Biochemist: The target is an HTH iclR-type domain-containing protein from Comamonadaceae.

Target sequence: MSAGNYTNPAQQRLLRMVDLLAGHELHGLAPGEMAKALAIGPSSVTRDLDNLRTAGWAEQTPQGGRWRLAPHVIELSRRYAAGLHADRQVRADIERRYGAL

Starting minibinder: SVNTSGMTRPEKIRRLVLTFAEALMYKQMAAQAREDGDPAVEELERKVEEAEDDFLDAWEALQ

Structure prediction before any mutation:
């Protein structure tokens, strides 16, 4: 019945990789550094990076061989924030007229 | 405002990404629990709200 019953190990691993990549926008991380930090095999790192790249979340640095979060992540965040603000404004208007939802 | 806190821009971006990913993860979990009729959906929806609040705080810190 706990929230943990809905977790997916491969999805959780992908999210940990996103977390690891964040903050390394200047120099990126090498796949070996990621494998060591996440305690996973090289084939898993390659697969996860390919999924992130295909989805537009990660890119290689210009020198190649190192990986970083793609700038698109900031644009997605902007759109998400705008949507959350819009949704909350609608809820606030309803609450003003009818009381708490 | 922007970049006047004790956090660097890379640290603010990391926080933003973590809270965004967390909100999306809990939304997916809550949607599945709701489809299953699992009462865990209530806790999962609370976690979505918490992650969304944290995300908006992180987004504002970058502005």
């Amino acid at each position: 019945m706990s929230a943990g019953n809905y977790t997916n190990p491969a999805q959780q691993r992908l999210l940990r990789m996103v977390d690891l990549l964040a903050g390394h926008e200047l120099h990126g991380l090498a796949p070996g550094e990621m494998a060591k930090a996440l305690a996973i095999g090289p084939s898993s790192v390659t697969r996860d990076l390919d999924n992130l790249r295909t989805a537009g979340w990660a890119e290689q640095t210009p020198q190649g061989g190192r990986w970083r979060l793609a700038p698109h992540v900031i644009e997605l965040s902007r759109r998400y924030a705008a949507g959350l603000h819009a949704d909350r404004q609608v809820r606030a208007d309803i609450e003003r007229r009818y009381g708490a939802l | 405002s922007v970049n006047t806190s004790g956090m660097t821009r890379p640290e603010k971006i990391r926080r933003l990404v973590l809270t965004f990913a967390e909100a999306l993860m809990y939304k997916q979990m809550a949607a599945q629990a709701r489809e299953d009729g699992d009462p865990a959906v209530e806790e999962l929806e609370r976690k979505v709200e918490e992650a969304e609040d944290d995300f908006l705080d992180a987004w504002e810190a970058l502005q």

Structural biologist: All structures and binding effects here are model predictions, so experiments might show something different.

Biochemist: What does the binder substitution A23Q do?

Structural biologist: It is predicted to weaken binding. This helix 1 alanine rests against target Y80, and with glutamine no reliable pose emerges. The longer side chain may not fit, so we keep the starting design.

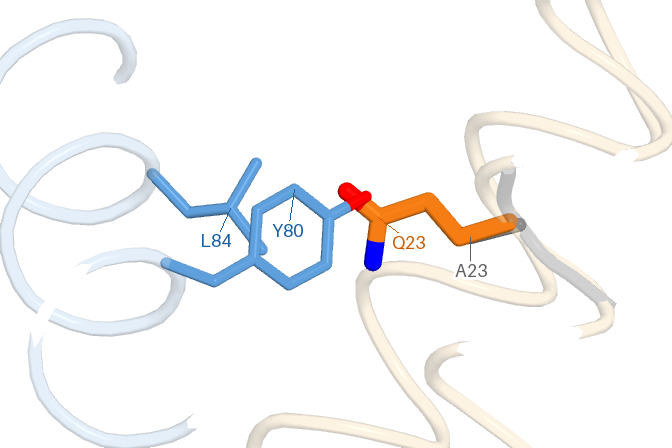
A23Q is overlaid on the earlier pose near Y80 and L84, with the old side chain gray, the new one orange and target residues blue. Throughout, dashed lines are the polar contacts of just the one model drawn; only those that persist from model to model count as bonds in the text.

Biochemist: What about R14A, K27Q and F55A together?

Structural biologist: Computed binding hardly moves. Position 14 loses its salt bridge to target D19, position 27 its hydrogen bond to target Y80, and position 55 most of its packing. New helix 1 contacts with target I74 and R78 may compensate. The starting design stays.

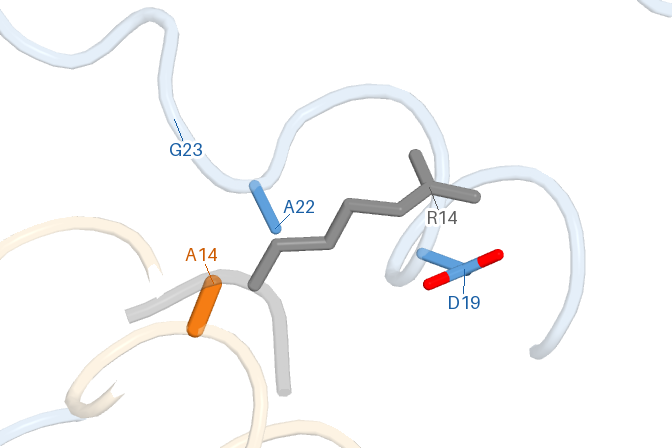
R14A is shown beside target D19, A22 and G23.

Biochemist: And Q32S with A40L?

Structural biologist: Predicted binding is about the same, so neither is kept. Serine packs against target Y6 as glutamine does, while the helix 2 leucine only grazes target A3.

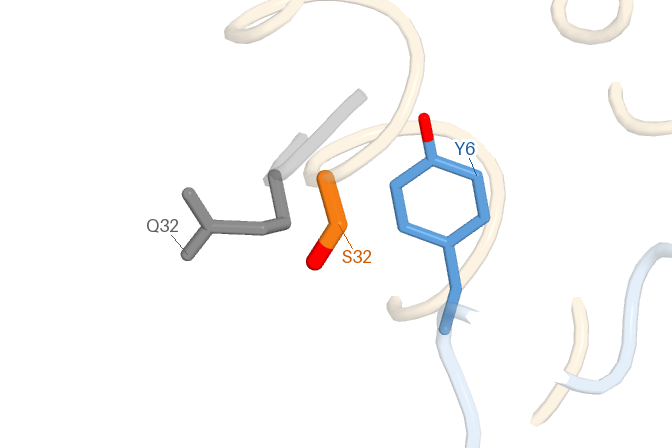
Q32S is shown with target Y6.

Biochemist: How does a candidate with L16E, L44K and E60P fare?

Structural biologist: It is expected to be a weaker binder, and is dropped. Its placement is uncertain. Glutamate puts a charge where leucine meets target S77, and proline could disturb the end of helix 2, but their effects can't be separated from the lysine's.

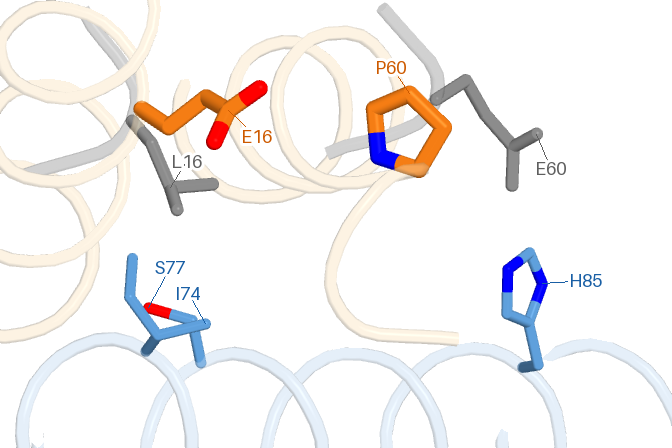
L16E and E60P are overlaid on the earlier pose near target I74, S77 and H85.

Biochemist: What about F55V alone?

Structural biologist: Computed binding goes up, making this the running best. In helix 2, valine retains phenylalanine's contacts with target Y80, A81 and L84 but gives up S77, which binder F20 now reaches. A smaller hydrophobic group may let the helices settle together better.

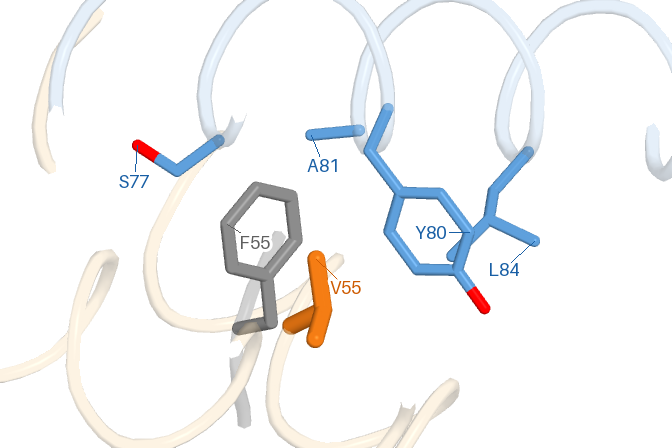
F55V is shown among target S77, Y80, A81 and L84.

Biochemist: Suppose we add E52L and D53Q.

Structural biologist: Predicted binding is much weaker, with no dependable pose, so both are discarded. In the running best, E52 hydrogen-bonds to target Y80 and D53 forms a salt bridge with target R88. Leucine can't make that hydrogen bond and glutamine lacks the charge; either loss could matter.

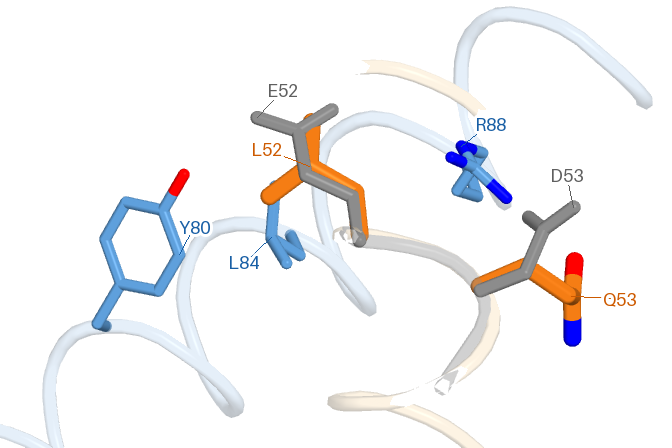
E52L and D53Q are overlaid on the earlier pose near target Y80, L84 and R88.

Biochemist: What do I13T and L18I do?

Structural biologist: They are predicted to improve binding, and both carry forward. These helix 1 positions still touch target I74 and D19, respectively. Binder R9 no longer sits close to target R78, which may ease repulsion, but neither substitution can take sole credit.

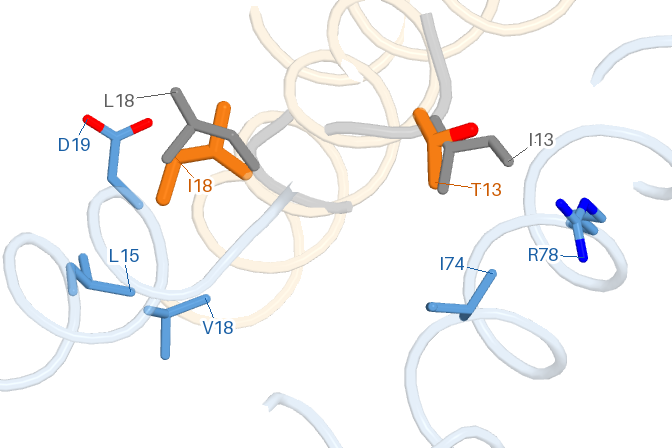
L18I and I13T are shown with target L15, V18, D19, I74 and R78.

Biochemist: And P10K?

Structural biologist: Computed binding is essentially unchanged. Near the start of helix 1, lysine reaches target G23 where proline has no steady contact, but this apparently adds little. Proline stays.

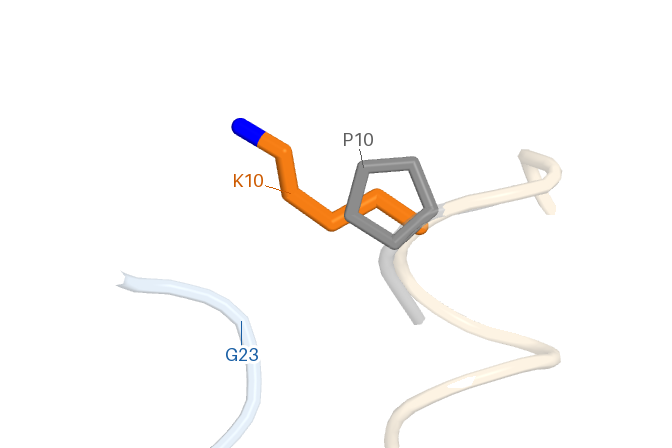
P10K is shown beside target G23.

Biochemist: What happens with A33E?

Structural biologist: Computed binding drops sharply, so we keep alanine. It lies against target Y6 late in helix 1, and the glutamate candidate can't be placed with confidence. A larger, charged group probably crowds the ring.

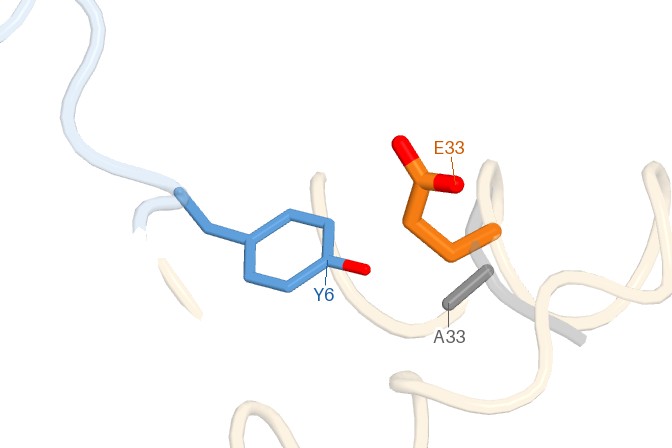
A33E is shown with target Y6.

Biochemist: How about reverting with I18L, plus E52N?

Structural biologist: Predicted binding holds level, and the running best stands. Leucine still contacts target D19. Asparagine preserves the hydrogen bond to target Y80 and the packing with L84, suggesting position 52 needs no negative charge.

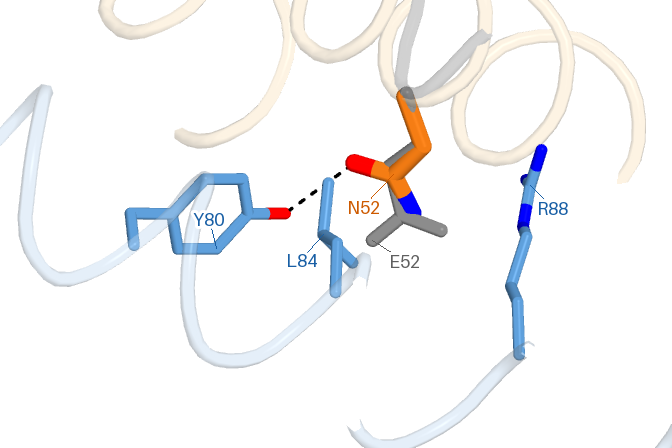
E52N is shown with target Y80, L84 and R88.

Biochemist: What about L16T, M29Q and E52H?

Structural biologist: This candidate is expected to be a stronger binder and becomes the running best. Threonine keeps the contacts with target S77 and R78, and histidine the hydrogen bond to target Y80. Where methionine only packs against target Y6, glutamine adds hydrogen bonds to its backbone and to target Q11. That is a plausible source of the gain, though it isn't isolated.

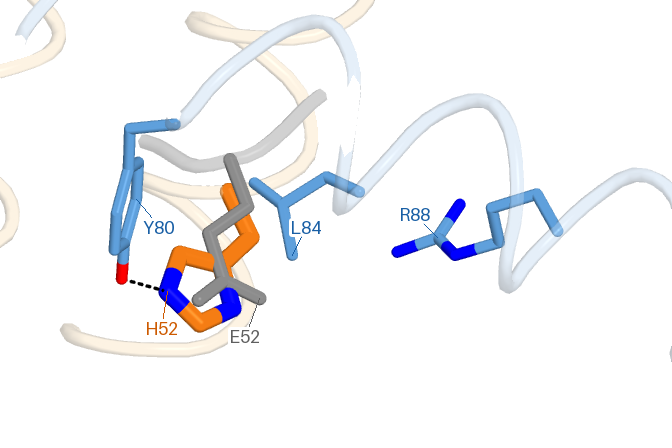
E52H is shown with target Y80, L84 and R88.

Biochemist: And L24I with Q32K?

Structural biologist: The pair is predicted to impair binding and is set aside. Lysine still lies against target Y6, but isoleucine loses leucine's packing on target W57 and just brushes Y80. Branching near the backbone may suit this helix 1 site poorly.

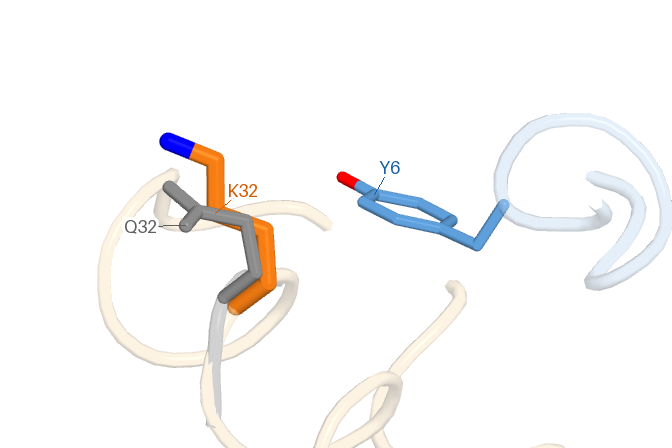
Q32K is shown beside target Y6.

Biochemist: What if P10K returns with R14K and E22I?

Structural biologist: Predicted binding is stronger, and all three join the running best. K14 keeps arginine's salt bridge to target D19 and adds hydrogen bonds to the backbone of target D19 and A22. K10 skims target G23, while I22 loses glutamate's faint touch on target L15. The contacts point toward K14, without proving it responsible.

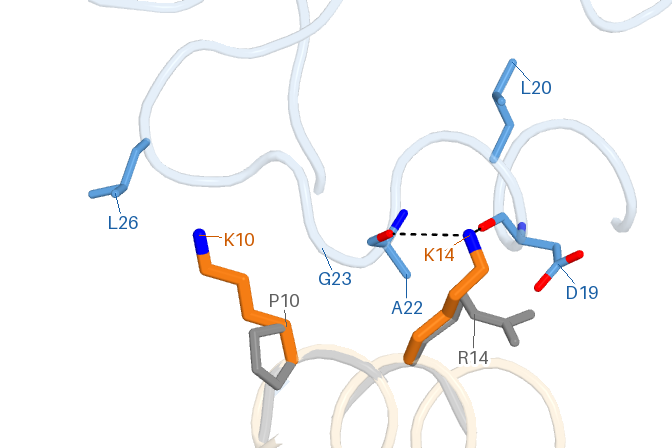
R14K and P10K are shown with target D19, L20, A22, G23 and L26.

Biochemist: How do L24V, L44Q and V55T fare?

Structural biologist: Computed binding falls steeply, so none is kept. Valine scarcely reaches target W57, and glutamine in helix 2 holds target Y6 but loses A3. Threonine brings a hydroxyl against target Y80, A81 and L84. Poorer hydrophobic packing at any of these sites could contribute.

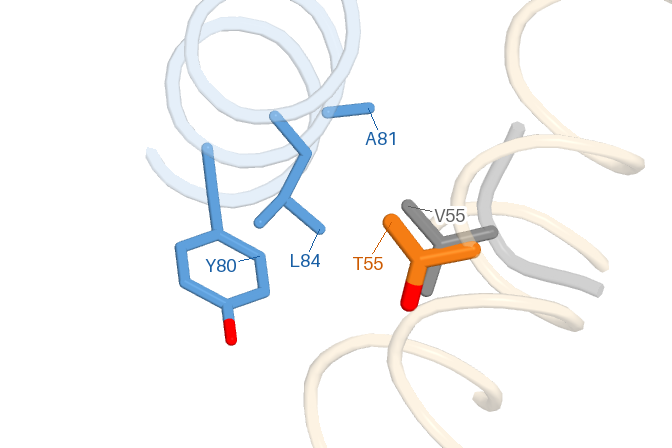
V55T is shown among target Y80, A81 and L84.

Biochemist: What about A33R, D36S and L56F?

Structural biologist: They are predicted to weaken binding greatly, and are rejected. No trustworthy pose remains. Arginine may crowd target Y6, serine may miss aspartate's hydrogen bond to it, and phenylalanine may overfill leucine's place against target L84, H85 and R88.

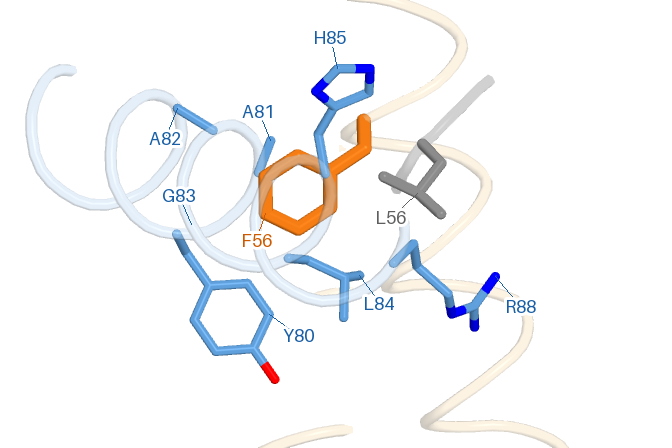
L56F is overlaid on the earlier pose near target Y80, A81, L84, H85 and R88.

Biochemist: And Q32E, A33F and A40V?

Structural biologist: That is expected to be a far weaker binder, with no settled pose, so the running best stays. All three original residues touch target Y6, and A40 also meets target S2. The result fits tight space around the tyrosine, though the added charge could matter too.

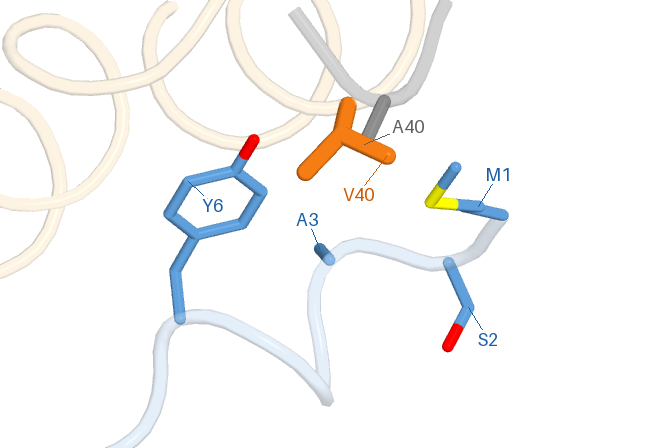
A40V is overlaid on the earlier pose near target M1, S2, A3 and Y6.

Biochemist: What do K10P, K27R and E49D do?

Structural biologist: Computed binding barely changes, and they aren't adopted. Proline packs against target G23, and arginine hydrogen-bonds to target Y80, which lysine hardly reaches. However, the shorter aspartate loses the salt bridge to target R88, and binder Q29 loses its bond to target Q11. These changes may cancel.

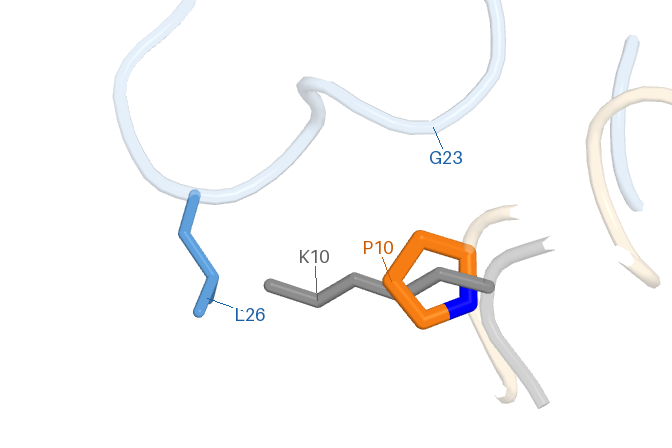
K10P is shown with target G23 and L26.

Biochemist: How about K27S, K47N and D53G?

Structural biologist: Predicted binding is far weaker, the pose is unresolved, and we drop them. The two lysines only graze target Y80 and A3, respectively. Glycine removes the salt bridge to target R88 and may loosen helix 2, making it the likeliest cause.

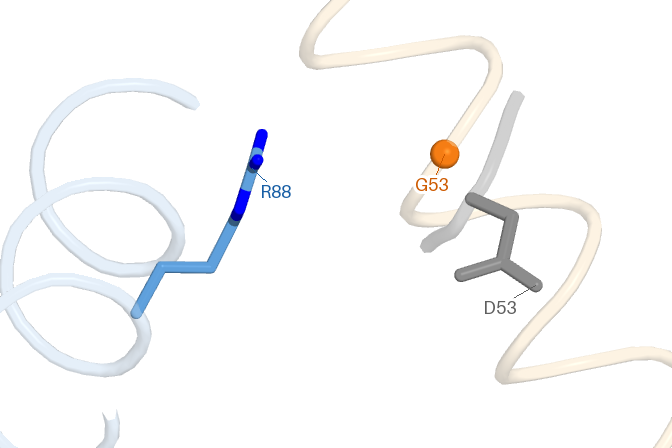
D53G is overlaid on the earlier pose near target R88.

Biochemist: Which design is best overall?

Structural biologist: The one carrying P10K, I13T, R14K, L16T, L18I, E22I, M29Q, E52H and F55V. Its predicted binding is far stronger than the start's, with a confidently modelled interface.

Its sequence is: SVNTSGMTRKEKTKRTVITFAIALMYKQQAAQAREDGDPAVEELERKVEEAHDDVLDAWEALQ

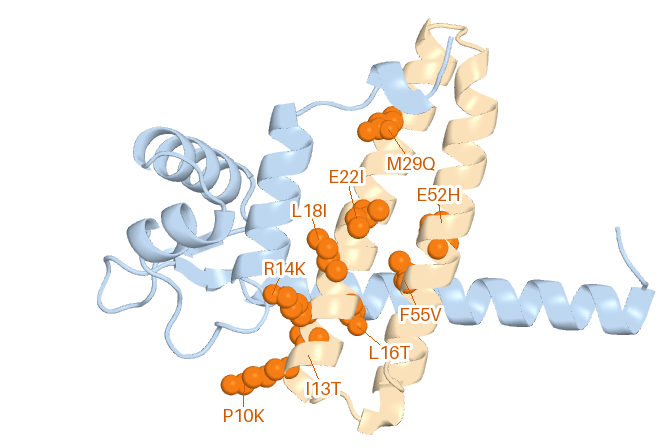
The whole complex is shown with the target pale blue, the binder pale orange and substituted side chains as orange spheres.

Biochemist: So what does this target want from a binder?

Structural biologist: The predictions favor a hydrophobic core with polar anchors around it. Binder F20, A21 and L24 cover target W57, while V55, L56 and W59 line the target helix from A81 to H85. Position 55 does better with valine than phenylalanine.

Around target Y6, they favor a small alanine at binder position 33, with hydrogen bonds from Q29, D36 and D38. Elsewhere they favor lysine at 14 facing target D19, a hydrogen-bonding side chain at 52 for target Y80, and aspartate at 53 for target R88.

They argue against glutamine at 23 and larger residues at 33. More tentatively, since these substitutions come in groups, avoid isoleucine or valine at 24, a polar residue at 55, and losing the charge at 53.